Researcher: The surface this nanobody covers is a patch of helices, with a strand and loops alongside, on a thioesterase domain-containing protein.

The target sequence is: MDDYKEKILKVCNESSKNTLMQTLEIDYVDIGEDFLVGRMPVSPKVHQPDGVLHGGATVALAESVGSMASYIFMDAEKLFVRGIEISANHVKSVKEGYVYARASFLHKGRTTQLWEIKITDEEKNLISICKLTTVALPRK

The starting nanobody is: EVQLVESGGGLVQPGRSLTLSCAASGFPVSTWVLGWYRQAPGKQRELVAAIFQALTLYADSVKGRFTISRDNAKNSIYLQMNSLRPEDTALYYCAAYSLEKDRSYWGQGTQVTVSS

The predicted pose of the binder on its target:
């Protein structure tokens, strides 16, 4: 019965092969009816010079999870969905472990969607808050 | 009061096609995980195909031959089975899973027999 969630996440993770998500070791780890969670390990390869997680790597995680969520939850078979803006406020440093990105809708319009992506550490402390704007147009 | 009612099974020759239907009631197919399982005599039940939002998944043995689809207006899912083989012979079940409730629901099944 939890087998479906694991199979769905496996499909999501297979899409990461030969992409930036594979390079950053981003895994999708939870999904619900209206949210998606991904994670990324924090190691020297994603540090900035002071030895903590690079804010840009955090944004890459946020955009990856937000874009996958937009594909899943906006009926991508009928809609062409693209991110057009992402913003981030970084509020806590992290040196190691994992960071988790949880994407969910703030606004689900017919053409424009606003996504909240909360980035947390393993103890659920807020690391960054991100917003992604996507546009959805009918496919041709 | 979740109900799943399968239809469309039957006897067909190898190489032919069938479409299975599953009418759902008591929940919206648009937000749950819907799928088809099959069980051949003496074998374990296996996943054939599933659909959740924009995502679909298939067993390796049916990829390229079977297609799952969903019609939200009719609250139904379908399995288009092309290029049928004798090993596709089984009782086919419609199944639904709620991610929020973490519960599965099953139909009674429809028999598909592929034989000369």
């Amino acid at each position: 019965m939890d087998d479906y969630k694991e199979k769905i996440l496996k499909v999501c993770n297979e899409s990461s092969k030969n992409t930036l998500m594979q390079t950053l070791e981003i895994d999708y780890v939870d999904i619900g009816e209206d949210f998606l969670v991904g994670r990324m390990p924090v190691s020297p390869k994603v540090h900035q010079p002071d030895g903590v997680l690079h804010g840009g790597a955090t944004v890459a995680l946020a955009e990856s999870v937000g874009s996958m969520a937009s594909y899943i939850f906006m009926d991508a078979e009928k809609l062409f969905v693209r991110g057009i803006e992402i913003s981030a406020n970084h509020v806590k440093s992290v040196k190691e472990g994992y960071v988790y990105a949880r994407a969910s809708f703030l606004h689900k319009g017919r053409t424009t969607q606003l996504w909240e992506i909360k980035i947390t550490d393993e103890e659920k402390n807020l690391i960054s808050i991100c917003k992604l704007t996507t546009v959805a147009l009918p496919r041709k | 009061e979740v109900q799943l009612v399968e239809s469309g099974g039957g006897l067909v020759q190898p190489g032919r096609s069938l479409t299975l239907s599953c009418a759902a009631s008591g929940f919206p197919v648009s937000t749950w995980v819907l799928g088809w399982y099959r069980q051949a005599p003496g074998k374990q039940r296996e996943l054939v195909a599933a659909i959740f939002q924009a995502l679909t998944l298939y067993a390796d043995s049916v990829k390229g031959r079977f297609t799952i689809s969903r019609d939200n207006a009719k609250n139904s899912i379908y399995l288009q089975m092309n290029s049928l083989r004798p090993e596709d012979t089984a009782l086919y079940y419609c199944a639904a899973y709620s991610l929020e409730k973490d519960r599965s629901y099953w139909g009674q099944g429809t028999q598909v027999t592929v034989s000369s």

How do they meet?

Modeller: All structures and binding outcomes here are computed, not measured. Numbering is sequential along each chain, with no antibody scheme. The binder's V33, Y37, A50 and Y97 gather around target Y4. Its CDR2 loop covers a largely hydrophobic area including target I8, V11, I31, I72 and F73, while CDR3 reaches target K5, G32 and E33. Each mutant is compared with the template, meaning the best design so far.

Researcher: What does L99F do in CDR3?

Modeller: It comes out ahead in the prediction and becomes the template. Leucine rests against target K5 and G32; phenylalanine keeps both and also reaches I8. The larger, flat side chain probably fills this space more completely.

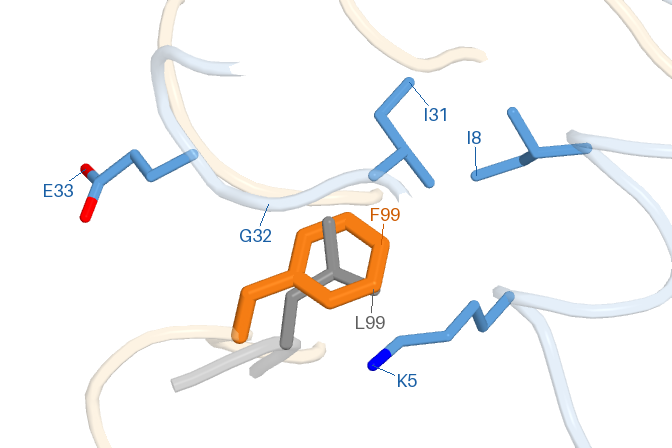
L99F near target K5, I8, I31, G32 and E33, with the old side chain gray, the new one orange and target residues blue. Dashes in these pictures mark polar contacts in a single prediction; the description keeps to bonds found in a majority of the models.

Researcher: And F99R at the same position?

Modeller: That mutant falls far behind in the prediction, so F99 stays. No reliable bound arrangement emerges, leaving arginine's contacts unknown. Plausibly, a positive charge is unwelcome where the ring lay against target K5 and the nonpolar I8.

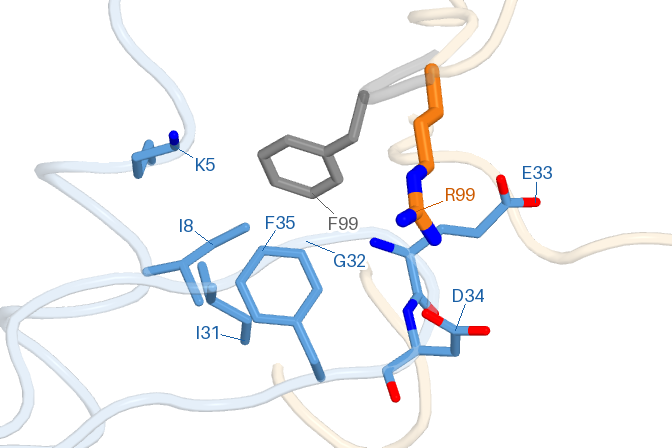
F99R laid onto the earlier design's pose, near target K5, I8 and I31 through F35.

Researcher: How does L57F fare in CDR2?

Modeller: It comes out about level and is not kept. Leucine touches target K7, I8 and V11, while phenylalanine retains K7 and V11. Binder F99 loses target I8, but binder L55 gains I8 and C12, and binder Y37 gains M1. These shifts may offset each other.

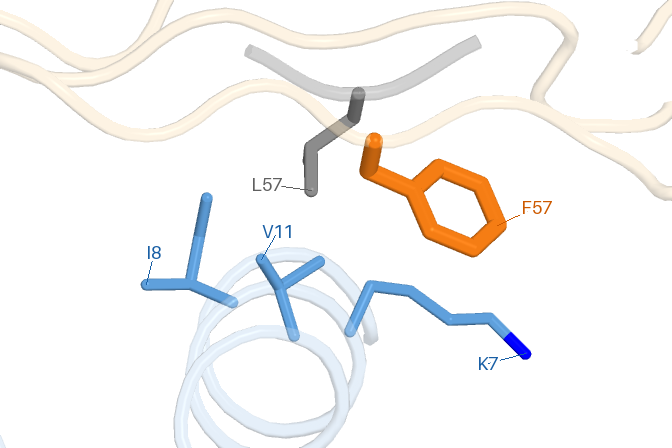
L57F beside target K7, I8 and V11.

Researcher: What about a smaller residue there, L57V?

Modeller: The prediction is essentially unchanged, and L57 remains. Valine still reaches target K7, I8 and V11, so this position seems tolerant of different hydrophobic sizes. Binder F99 again loses I8 without evident cost, suggesting that this contact alone does not explain phenylalanine's advantage.

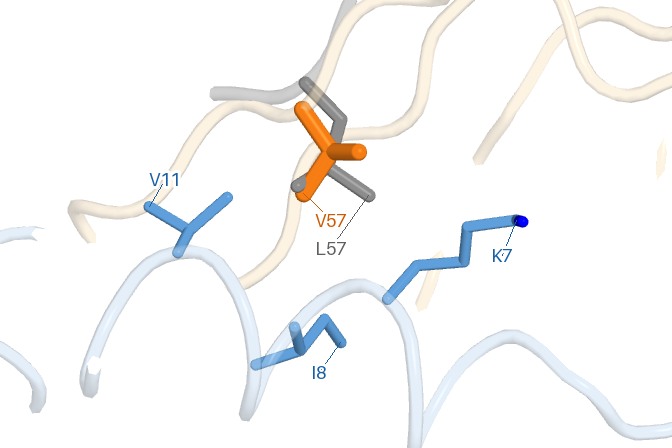
L57V beside target K7, I8 and V11.

Researcher: What happens with E100M in CDR3?

Modeller: It ties with the template, which is retained. Glutamate sits near target E33, another negative charge, whereas methionine only grazes it. Removing the like charge might be expected to help, but perhaps water already screens the repulsion.

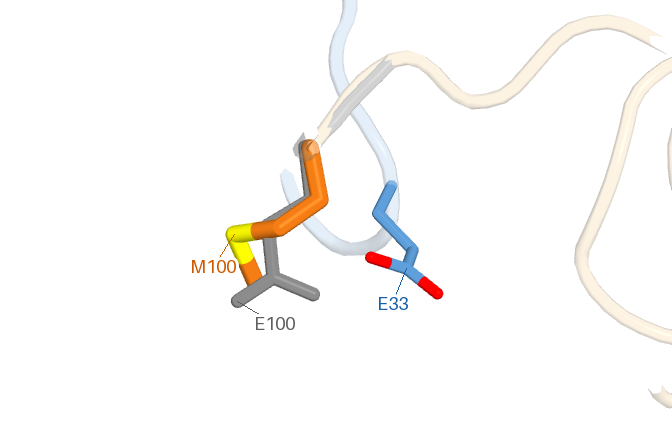
E100M next to target E33.

Researcher: And F52I in CDR2?

Modeller: The prediction puts it far behind, so it is dropped. Phenylalanine lies against target I8, I31 and F73, bridging parts of the chain that are distant in sequence. With isoleucine, the binder cannot be placed with confidence. A shorter, branched side chain probably fails to span that hydrophobic cluster.

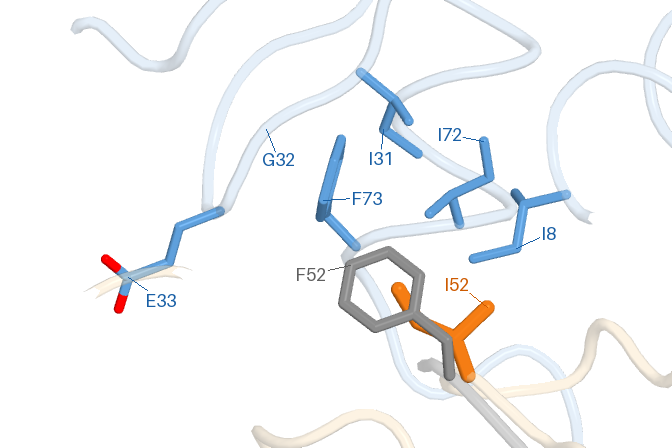
F52I among target I8, I31, G32, E33, I72 and F73.

Researcher: How does F52W compare?

Modeller: It comes out behind, though less severely, and F52 stays. Tryptophan keeps target I8, I31 and F73 and adds I72, but binder F99 loses target G32. The bulkier ring may disturb neighbouring packing, so an added contact need not mean a better fit.

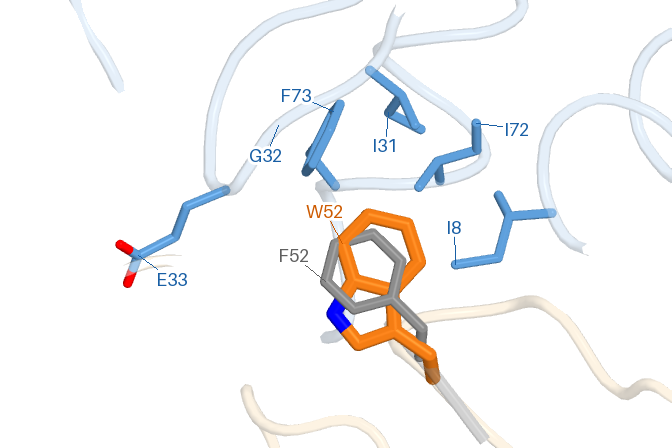
F52W among target I8, I31, G32, E33, I72 and F73.

Researcher: What comes of A54K, also in CDR2?

Modeller: It finishes level in the prediction and is not adopted. Like alanine, lysine lies against target Y71 and I72 and makes a backbone-to-backbone hydrogen bond with I72, which needs no particular side chain. Its charge sits near the similarly positive target R139, while binder R70 gains a salt bridge to target D75. Those effects may cancel.

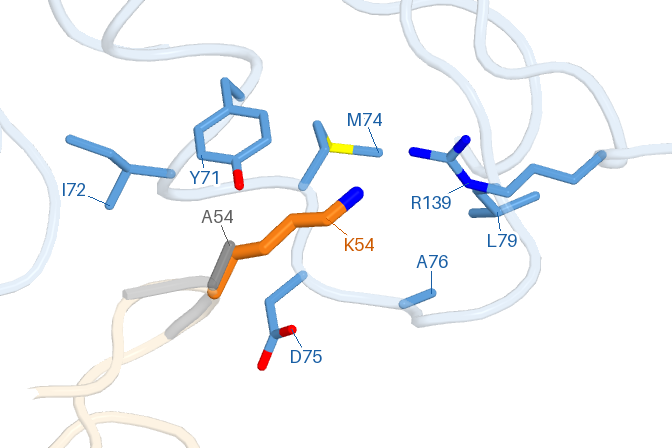
A54K with target Y71, I72, D75 and R139 among the surrounding residues.

Researcher: Back in CDR3, what about F99I?

Modeller: This mutant lands far behind in the prediction, and the template keeps F99. Where phenylalanine sits against target K5, I8 and G32, isoleucine merely brushes K5, I31 and G32. Binder L57 also loses I8. Hydrophobicity alone appears insufficient here; branching close to the backbone probably gives a poor shape for the space.

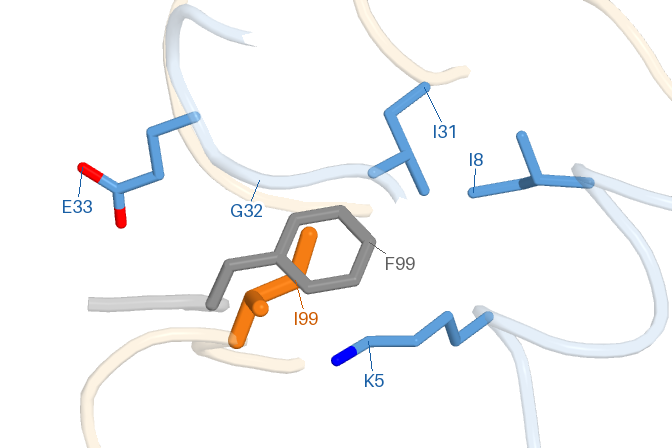
F99I near target K5, I8, I31, G32 and E33.

Researcher: And Y97L in the same loop?

Modeller: It comes out behind, so Y97 is retained. Both side chains touch target Y4, and the contacts therefore do not explain the loss. One possibility is that an aromatic ring meets Y4 better than leucine can.

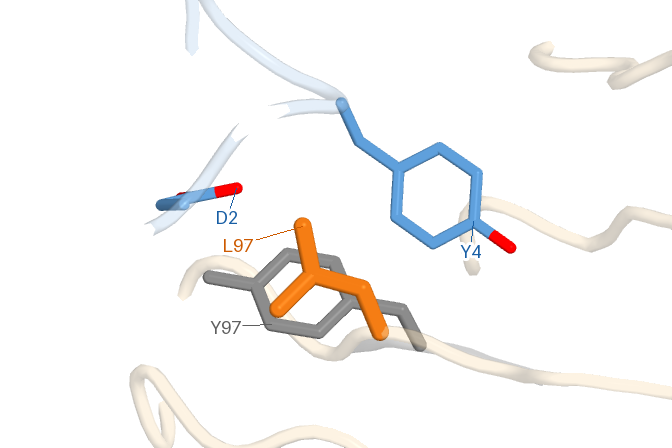
Y97L beside target D2 and Y4.

Researcher: What does T31K do in CDR1?

Modeller: It comes out neither ahead nor behind, and the template stands. Threonine touches target E33 and hydrogen-bonds to it. Lysine keeps the touch but loses the bond, and no salt bridge appears despite the opposite charges. That hydrogen bond seems to contribute little.

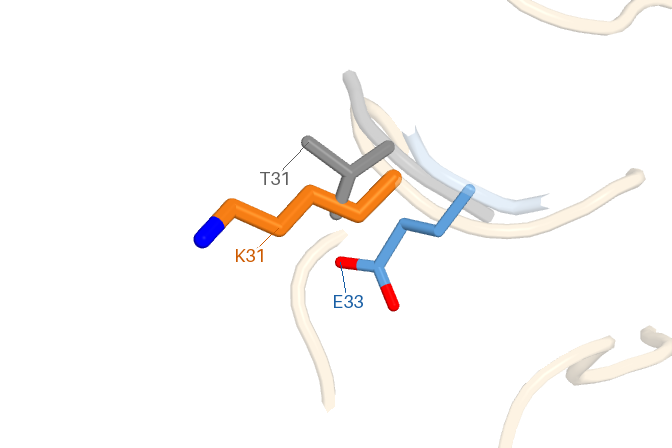
T31K next to target E33.

Researcher: How about E100H in CDR3?

Modeller: The prediction is about even, leaving E100 in place. Histidine removes the negative charge near target E33 but makes only glancing contact. Together with methionine, this suggests that the position has little influence.

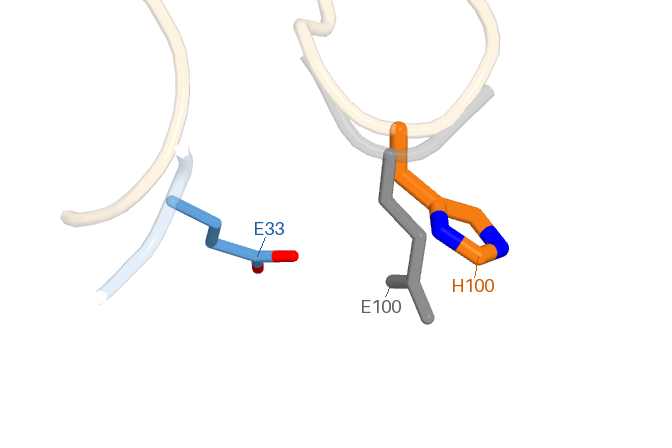
E100H next to target E33.

Researcher: What is the result for L55I in CDR2?

Modeller: This substitution comes out ahead in the prediction and joins F99 in the new template. In the preceding template, leucine contacts only target I72; isoleucine reaches I8 and V11 as well. The side chains are the same size, so the gain probably comes from shape, with the earlier branch directing nonpolar surface toward the target's helix.

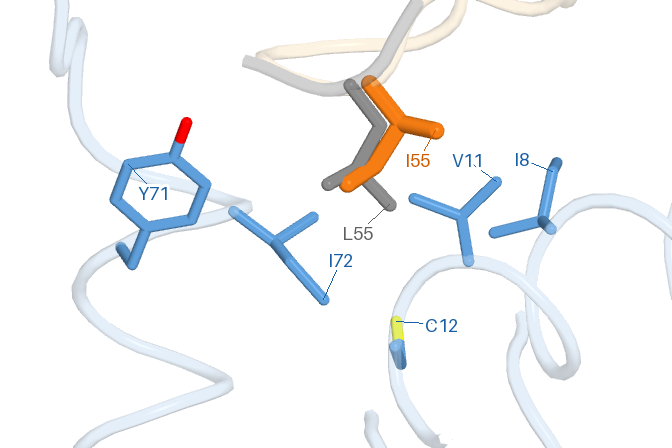
L55I among target I8, V11, C12, Y71 and I72.

Researcher: Where does Y97Q, in CDR3, come out?

Modeller: Behind in the prediction, so tyrosine stays. In this template it touches target M1 and Y4, whereas glutamine holds only M1. New contacts from binder L57 to target V11 and binder F99 to target I31 do not make up the difference. Since leucine also trails, despite reaching Y4, the aromatic ring itself probably matters.

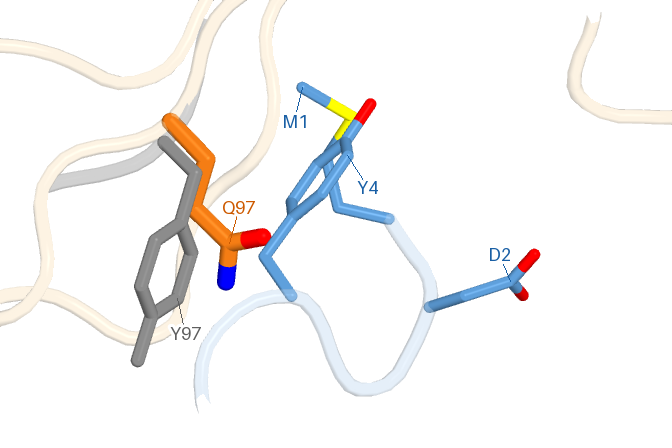
Y97Q beside target M1, D2 and Y4.

Researcher: What about A50L at the start of CDR2?

Modeller: It runs level with the template and is not carried forward. Leucine keeps alanine's contact with target Y4 and adds I8, while binder L57 trades I8 for V11. There seems to be room for the larger residue, but it may simply redistribute the packing.

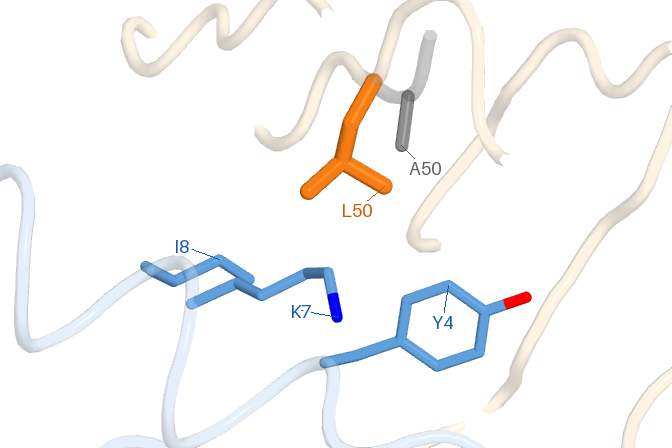
A50L near target Y4, K7 and I8.

Researcher: And F99Y in CDR3?

Modeller: The prediction places it behind, and F99 remains. Tyrosine keeps target K5 and G32 and forms a hydrogen bond to the K5 backbone, but loses I8. Accommodating the hydroxyl may shift the ring, or cost more in lost hydration than the new bond repays.

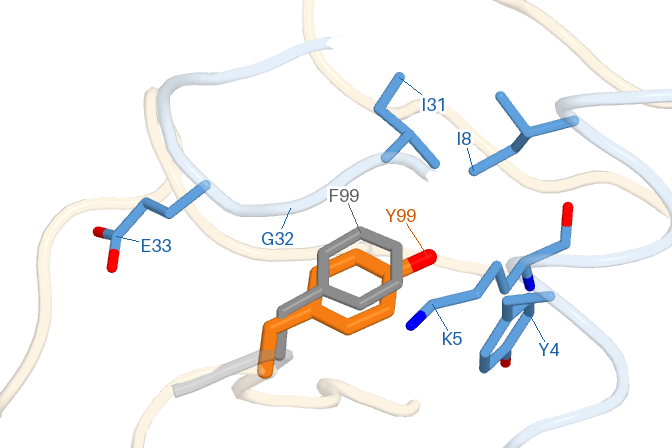
F99Y near target Y4, K5, I8, I31, G32 and E33.

Researcher: Does L34T in CDR1 change anything?

Modeller: It comes out about the same, so the template is unchanged. Neither leucine nor threonine makes lasting contact with the target, which fits the lack of effect.

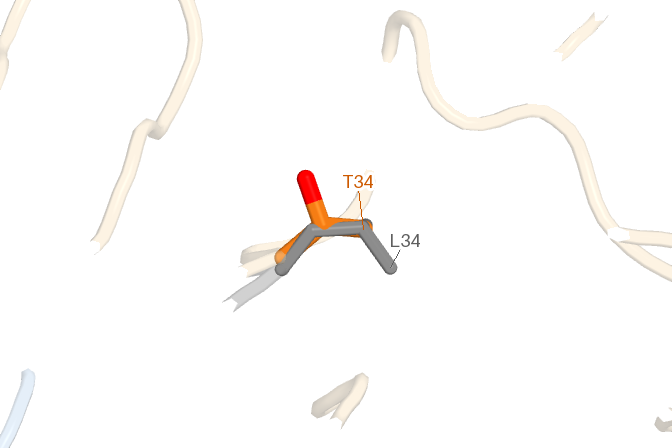
L34T, with no target residue close enough to be drawn.

Researcher: How does S104W fare in CDR3?

Modeller: It drops far behind in the prediction and is discarded. Serine touches target M1, while tryptophan lies against Y4 instead. Binder Y37 loses both its hydrogen bond and its packing with Y4, and binder A50 loses Y4 too. Although binder L57 gains target V11 and binder F99 gains target E33, the large ring apparently displaces more valuable partners of Y4.

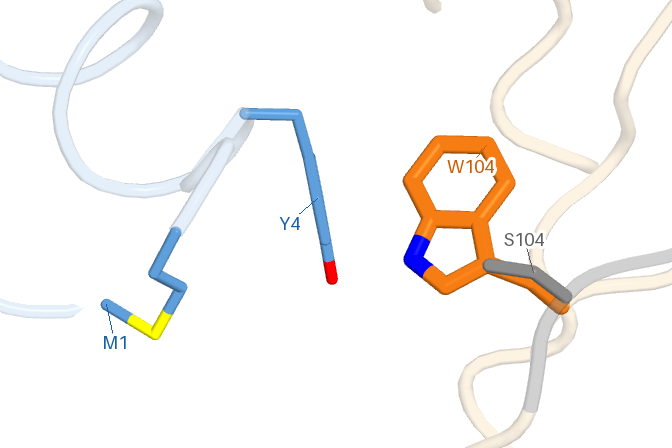
S104W beside target M1 and Y4.

Researcher: Which design is best overall?

Modeller: The one carrying L99F and L55I. It comes out far ahead of the starting nanobody in the prediction, with a confidently modelled interface.

Its sequence is: EVQLVESGGGLVQPGRSLTLSCAASGFPVSTWVLGWYRQAPGKQRELVAAIFQAITLYADSVKGRFTISRDNAKNSIYLQMNSLRPEDTALYYCAAYSFEKDRSYWGQGTQVTVSS

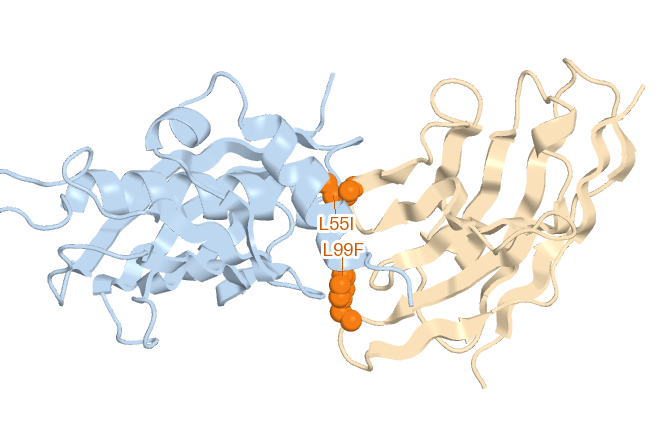
The whole final complex, with the target pale blue, the binder pale orange and the side chains changed by L55I and L99F as orange spheres.

Researcher: So what does this target want from a binder?

Modeller: The predictions favor closely fitted nonpolar side chains around target I8. Phenylalanine does best of the residues tried at binder position 52, against target I8, I31 and F73, and at 99, against K5, I8 and G32. Isoleucine is preferred to leucine at 55, linking target I8 and V11 with I72. Around target Y4, they favor tyrosine at binder 97 and a small residue at 104 that leaves binder Y37 and A50 their contacts.

Binder positions 31, 34, 50, 54, 57 and 100 tolerate the substitutions tried without benefit, including the charge changes near target E33. The predictions argue against isoleucine or tryptophan at 52, a charged, hydroxyl-bearing or beta-branched residue at 99, loss of the ring at 97, and bulk at 104.